# Nanobody substitutions against a DUF385 domain-containing protein

The target is a DUF385 domain-containing protein from the Terrabacteria group.

Target sequence, possibly a single domain: MLTLEVRGRTSGKIITFPLVVTPIEDQRYLVSMLGNDAQWVKNVRAASGKAYIRCGKRTEVRLEDVPAQQRPPILKKYLQRAPGARPHIPVNKDAPLVEFEKVAADYPVFRIIPVS

Starting nanobody, numbered sequentially along the chain: QVQLQESGGGLVMTGGSLRLSCAVSGRTDSIITMAWFRQAPGKEREFVSGMGWKRDHSYSADSVKDRFTISRDKTKNTVYLQMNSLKPEDTAVYYCAAEGPGYEGRGFRPEEFAYWGQGTQVTVSS

Predicted structure:
């Protein structure tokens, strides 16, 4: 769990809210269970991925959009870590990756890249 | 600005069935997740079953997944909990709850739900 801080695309104000972190090996990801229409997703894309994350320390990051073909293993790990997403993503957490491929385009994933 | 009202609780024999209703009113477009929780005497409030507001996908706690089903009637803005094969351990106050924006991807902890009904008692006798 971390707090995302991103500039609001309309207001210009910093928007903050908590998100589940999905770690895979040395990389960390953010997933939207609400899909491409989530406000934080739109704000991140409008900011070209420029954001801050807070997990104790505040760190400047770039959020890199993960192509749909690469999302399935990340989405599967996410459903294991984020129980609250299970009623929103229509794939069982234990399903084969091919089932996640069918919905991957609907659920944005961002790789967290530290700046510096 | 979401109001929730439960109904349908009561006394039922072990092995019986009961359907709870939750009437949803107010700014329903802000709802992300609807859920049922329950609280037995002396215990903490625990998650029972939930569904996405915009999708007809659901998830239930392991202890009830084969016996309880959450559903809704979109035309009446009503959420249901169908409870079958009831056991004395299911005796509790049952609450309807709603999660709003800003809690994406978290768990099913009571503090993550902004709106609550007043609860309806279910008592399962031997």

All structures and binding outcomes here are computational predictions, and none has been measured.

## Step 1: F108→L

Binder F108, in CDR3, rests against target P83, G84 and P87. What does F108→L do to predicted affinity?

Result: Predicted affinity is higher, and this variant becomes the parent sequence. L108 keeps target P83 and G84 but gives up P87. Elsewhere, binder H57 gains contact with target H88, and binder E104 with target F17. The smaller hydrophobic side chain may let the neighboring loops settle more closely.

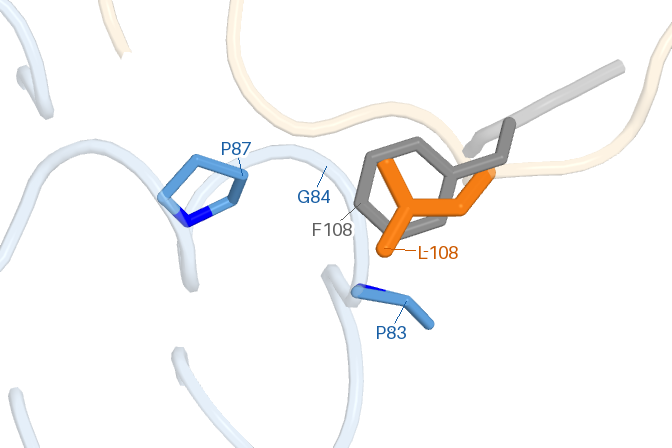
F108→L is shown beside target P83, G84 and P87, with the old side chain gray, the new one orange and target residues blue. Dashes in these pictures mark polar contacts in a single prediction; the text counts only contacts that most of the models share.

## Step 2: T33→W

Binder T33, in CDR1, hydrogen-bonds to target H88. How does T33→W fare?

Result: It ranks far worse, so T33 stays. The complex cannot be modelled reliably, leaving the new contacts unknown. Tryptophan removes the hydroxyl and is probably too bulky for the space beside target H88.

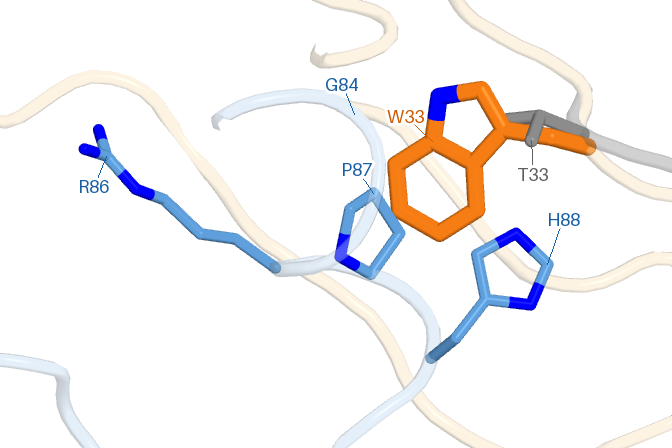
T33→W is overlaid on the earlier design's pose, near target G84, R86, P87 and H88.

## Step 3: G52→A and D56→G

In CDR2, binder G52 shares a backbone hydrogen bond with target P87, while binder D56 has no consistent target contact. What follows from G52→A with D56→G?

Result: Computed binding goes up, and both substitutions are carried forward. A52 lies against target H88, and binder R55 picks up a hydrogen bond to target Y107. Binder H57 loses its hydrogen bonds to the backbone of target R86 and I89, along with its I89 packing. The added methyl may fill a small gap, though its effect cannot be separated from that of D56→G.

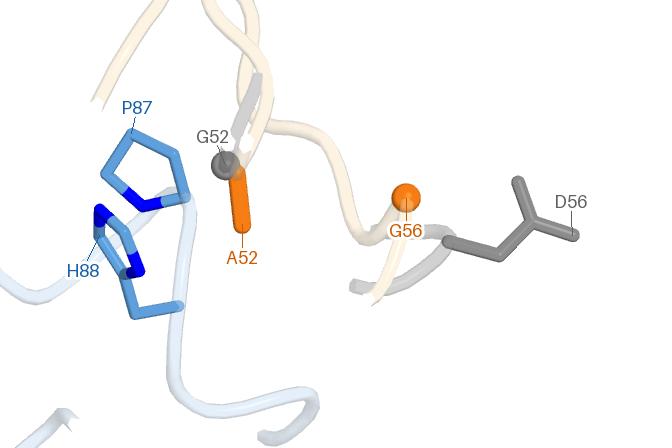
G52→A and D56→G are shown with target P87 and H88.

## Step 4: H57→M

Binder H57 now leans on target P90. Is H57→M computed to be favorable?

Result: It is computed to be strongly unfavorable and is dropped. M57 contacts target H88, I89 and P90, and binder Y59 gains a hydrogen bond to target R86, so the contacts do not explain the loss. A flexible chain may suit this proline surface less well than a flat ring.

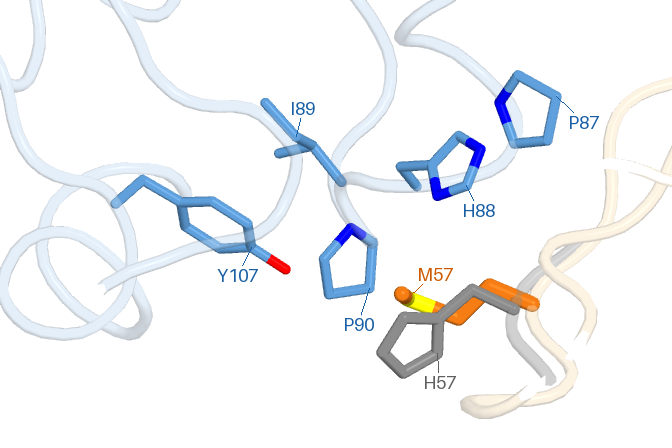
H57→M is shown with target P87, H88, I89, P90 and Y107.

## Step 5: R55→K, H57→F and P101→R

Binder R55 hydrogen-bonds to target Y107 and the backbone of target L34. Binder H57 contacts target P90, and binder P101 has no regular partner. How do R55→K, H57→F and P101→R rank together?

Result: The variant ranks better and becomes the parent sequence. K55 only grazes target L34 and Y107, F57 keeps target P90, and R101 brushes target F17. Binder Y103 gains packing against target P18. Aromatic rings often pair well with proline, which may offset the lost hydrogen bonds, but no single substitution can be credited.

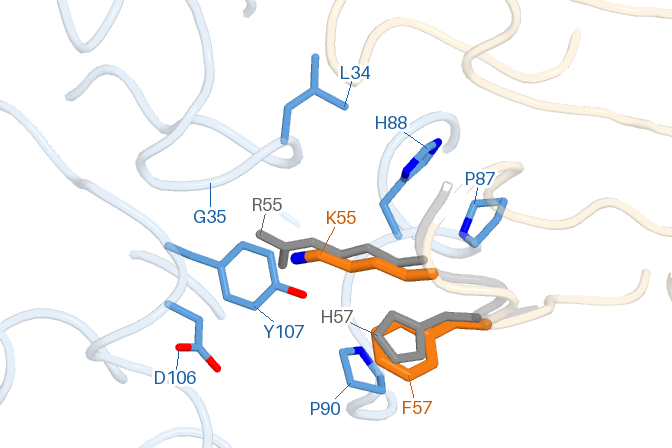
H57→F and R55→K appear among target residues including L34, H88, P90 and Y107.

## Step 6: G50→D, S58→L and G105→Y

Binder G50 lightly contacts target P87, and binder S58 skims target R86 and P87. Binder G105 shares a backbone hydrogen bond with target G84. What happens with G50→D, S58→L and G105→Y?

Result: Computed binding goes down sharply, and the parent sequence stands. D50 presses against target P87, which L58 grazes. Y105 loses the backbone bond and only brushes target M1, V20, A82 and G84, while binder L108 loses G84. Binder A52 and F57 gain target P87, and binder K55 bonds to target Y107. Disruption around target G84, or a charge against nonpolar P87, may outweigh these gains.

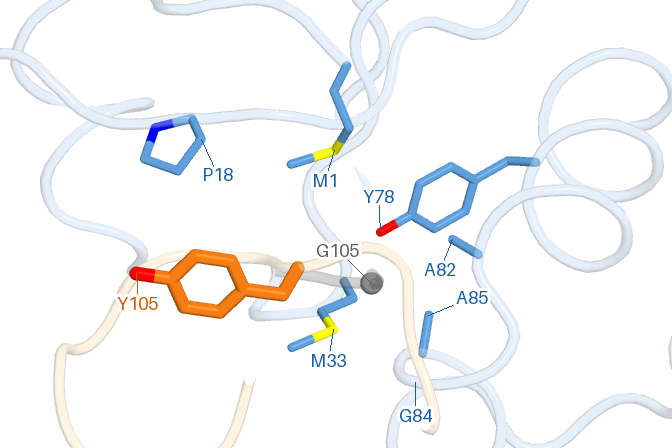
G105→Y is shown with target residues including M1, A82 and G84.

## Step 7: S58→G and R106→E

Binder S58 sits at the edge of target R86 and P87, and binder R106 lies against target M1. Do S58→G and R106→E change predicted affinity?

Result: Predicted affinity is lower, and neither is kept. G58 makes no lasting contact. E106 contacts target V20, Y78 and A82, hydrogen-bonds to Y78 and the V20 backbone, and forms a backbone bond with target G84. Binder K55 also bonds to target Y107. These gains leave the decline unexplained, although partly burying a carboxylate or loosening CDR2 could be costly.

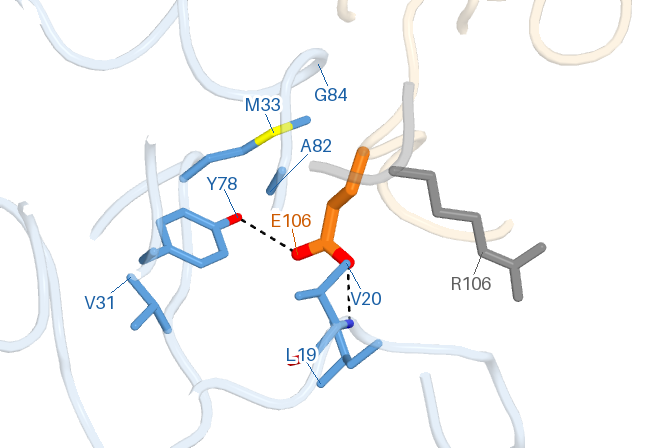
R106→E is shown with target residues including V20, Y78, A82 and G84.

## Step 8: A52→T, S58→G and G102→F

Binder A52 sits against target H88. Binder S58 has faint contact with target R86 and P87, as binder G102 does with target F17. What is the effect of A52→T, S58→G and G102→F?

Result: The combination ranks far worse and is discarded. No dependable binding arrangement emerges. Crowding at binder position 52 or 102 is plausible, but the cause is not isolated.

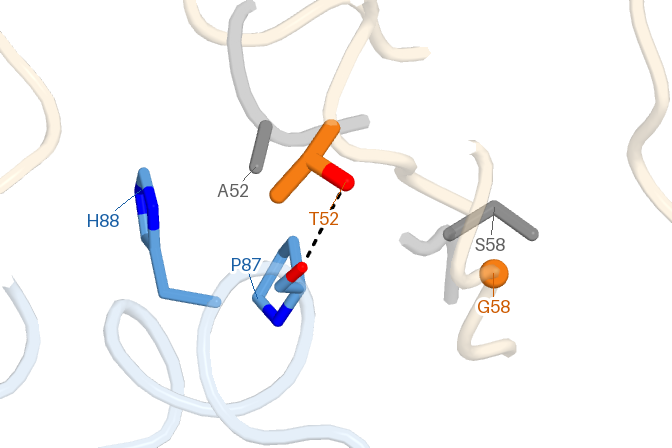
A52→T and S58→G are shown with target P87 and H88.

## Step 9: F57→W, Y103→R and E104→R

Binder F57 and Y103 contact target P90 and P18, respectively. Binder E104 nestles among target F17, L19, S32, M33, L34 and W40, hydrogen-bonding to S32, W40 and the M33 backbone. How do F57→W, Y103→R and E104→R fare?

Result: Predicted affinity is much lower, so the parent sequence is retained. The binder's placement becomes uncertain. Arginine is longer than glutamate and its side chain donates hydrogen bonds where glutamate accepts them, making E104→R a likely contributor. The other two substitutions may also matter.

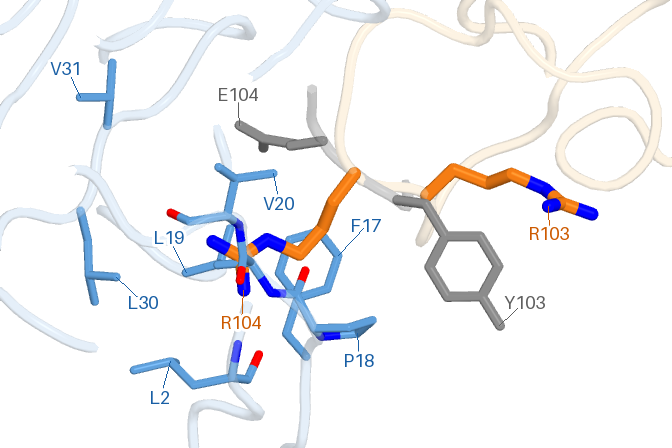
E104→R and Y103→R are overlaid on the earlier design's pose, near target F17, P18, L19 and V20.

## Step 10: F57→Y and R106→L

Binder F57 rests on target P90, and binder R106 on target M1. Where does a variant with F57→Y and R106→L rank?

Result: It ranks about the same, and the parent sequence stays. Y57 contacts target H88 and P90, while L106 keeps target M1 and adds a backbone hydrogen bond with target G84. Preserving the ring at 57 and the packing at 106 may be sufficient, with little need for the positive charge.

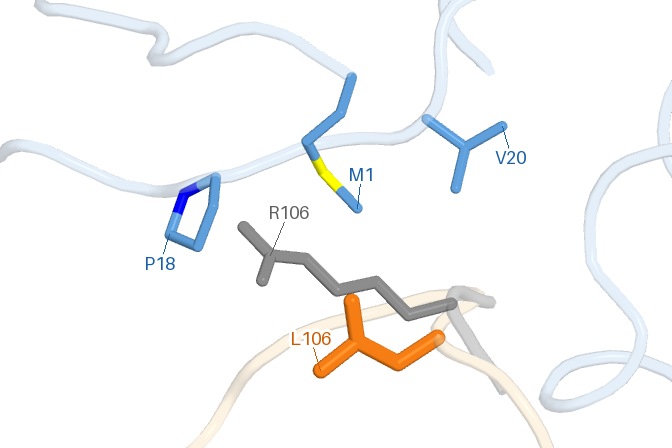
R106→L is shown with target M1, P18 and V20.

## Step 11: F57→A and E104→A

Binder F57 covers target P90, and binder E104 hydrogen-bonds to target S32, M33 and W40. What comes of shortening both through F57→A and E104→A?

Result: Computed binding goes down, and the pair is dropped. A57 only skims target P87 and H88, and A104 only skims target M1, P18 and V20. The lost ring packing and hydrogen bonds probably account for the decline, in unknown proportions.

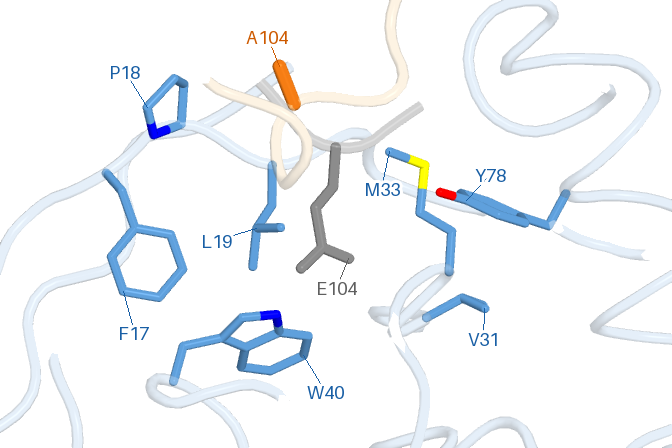
E104→A is shown with target residues including F17, L19, M33 and W40.

## Step 12: L108→R

Binder L108 lies against target P83 and G84. How does L108→R compare?

Result: It is computed to be highly unfavorable, and L108 remains. The model yields no trustworthy complex. Since phenylalanine and leucine both fit here, a long, charged side chain probably suits this nonpolar patch poorly.

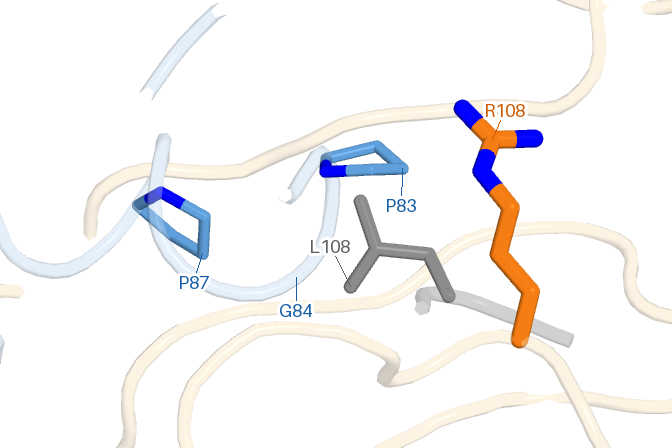
L108→R is shown with target P83, G84 and P87.

## Step 13: G107→E and L108→S

Binder G107 grazes target P83 and G84, which binder L108 contacts more fully. What do G107→E and L108→S do?

Result: Predicted affinity is far lower, and neither is adopted. Both E107 and S108 make only marginal contact with those target residues. Losing leucine's hydrophobic packing is a likely cause, and the added charge may contribute.

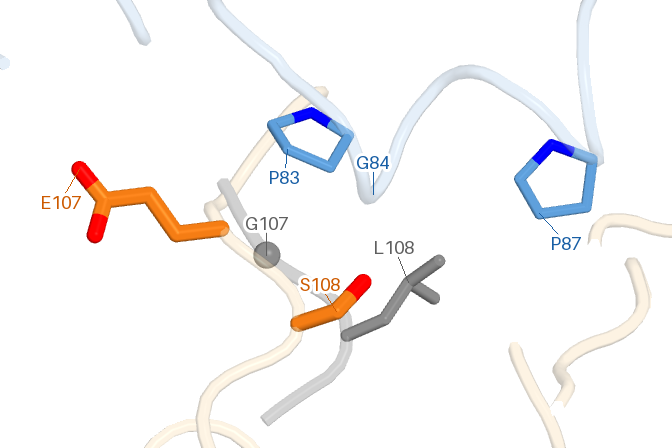
L108→S and G107→E appear beside target P83, G84 and P87.

## Step 14: I32→L and K55→N

Binder I32 sits against target L34, while binder K55 lightly contacts target L34 and Y107. How does computed binding respond to I32→L and K55→N?

Result: It goes down steeply, leaving the parent sequence in place. L32 still contacts target L34, and N55 brushes target P87, H88 and Y107. Such modest contact changes do not explain so large a loss.

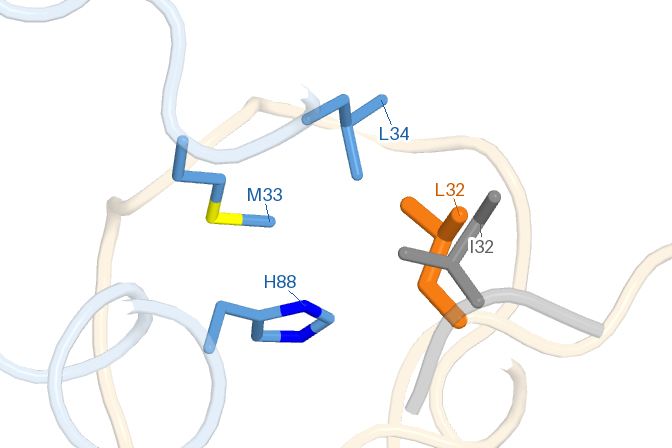
I32→L is shown with target M33, L34 and H88.

## Step 15: M51→I, S58→A and G102→V

Binder M51 grazes target P87, binder S58 grazes target R86 and P87, and binder G102 just reaches target F17. How do M51→I, S58→A and G102→V rank?

Result: They rank far worse and are set aside. I51 and A58 stay in faint contact with target P87, and V102 has no consistent partner. The contacts reveal little, but branched side chains may restrict backbone shapes, particularly where one replaces glycine.

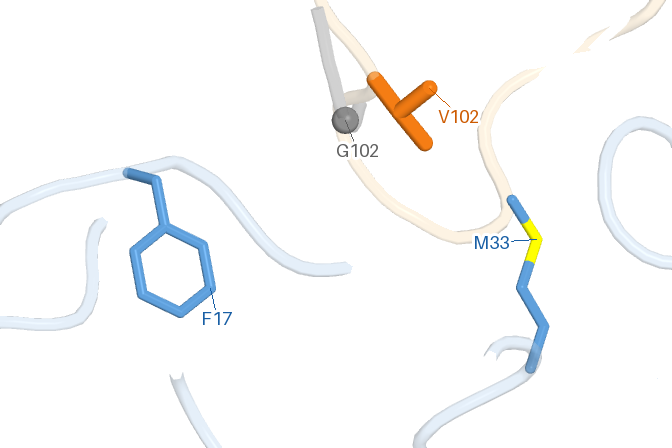
G102→V is shown with target F17 and M33.

## Step 16: M51→S and G105→H

Binder M51 lies at the fringe of target P87, and binder G105 bonds backbone to backbone with target G84. What follows from M51→S and G105→H?

Result: The pair is computed to be unfavorable and is not kept. S51 still skims target P87, while H105 rests against target G84 without the hydrogen bond. Glycine may permit the close approach that this bond needs, though M51→S could share responsibility.

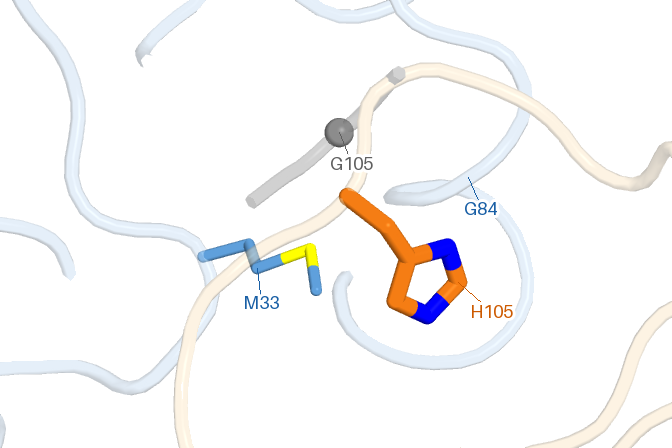
G105→H is shown near target M33 and G84, with the old binder overlaid on the new pose.

## Step 17: G50→W, G105→F and G107→M

Binder G50 brushes target P87, binder G105 hydrogen-bonds to target G84, and binder G107 skims target P83 and G84. What happens with G50→W, G105→F and G107→M?

Result: Predicted affinity is much lower, and the parent sequence is unchanged. The binder cannot be placed with any certainty. Replacing these glycines with large side chains probably crowds the interface or reshapes CDR3.

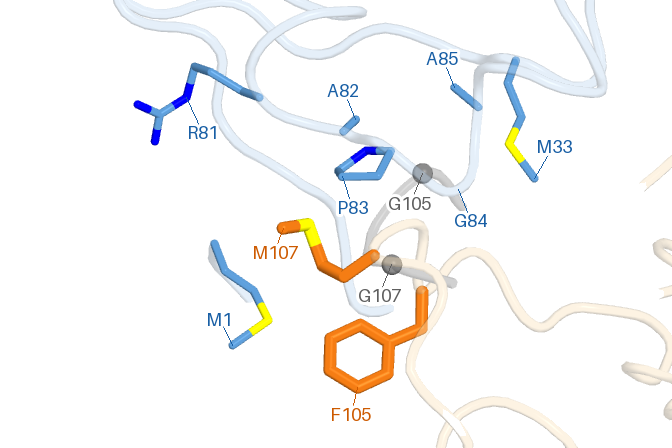
G105→F and G107→M are overlaid on the earlier design's pose, near target A82, P83, G84 and A85.

## What this target wants from a binder

The best design comes from step 5 and carries G52→A, R55→K, D56→G, H57→F, P101→R and F108→L. It ranks far better than the start, and its interface is predicted with confidence.

Final sequence: QVQLQESGGGLVMTGGSLRLSCAVSGRTDSIITMAWFRQAPGKEREFVSGMAWKKGFSYSADSVKDRFTISRDKTKNTVYLQMNSLKPEDTAVYYCAAEGRGYEGRGLRPEEFAYWGQGTQVTVSS

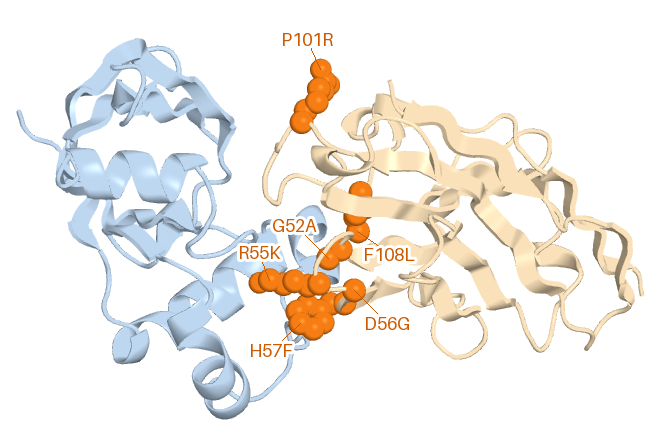
The final complex is shown with the target pale blue, the binder pale orange and the side chains that differ from the start as orange spheres.

Along target P83 to P90, the predictions favor close, mostly nonpolar packing. Binder L108 meets target P83 and G84, small binder A52 meets target H88, and binder T33 hydrogen-bonds to the same histidine. Phenylalanine or tyrosine at binder position 57 covers target P90. Binder Y59, never varied, lies against target R86 and P87.

Elsewhere, they favor glutamate at binder position 104 for hydrogen bonds to target S32, M33 and W40, and glycine at 105 for the backbone bond to target G84. Binder I32 and Y103 supply packing against target L34 and P18, respectively, and either arginine or leucine at 106 can contact target M1.

The predictions disfavor tryptophan at binder position 33, methionine at 57 and arginine at 108. Less directly, because the substitutions come in groups, they also argue against serine at 108, replacing E104, and adding side chains at binder glycines 50, 102, 105 and 107.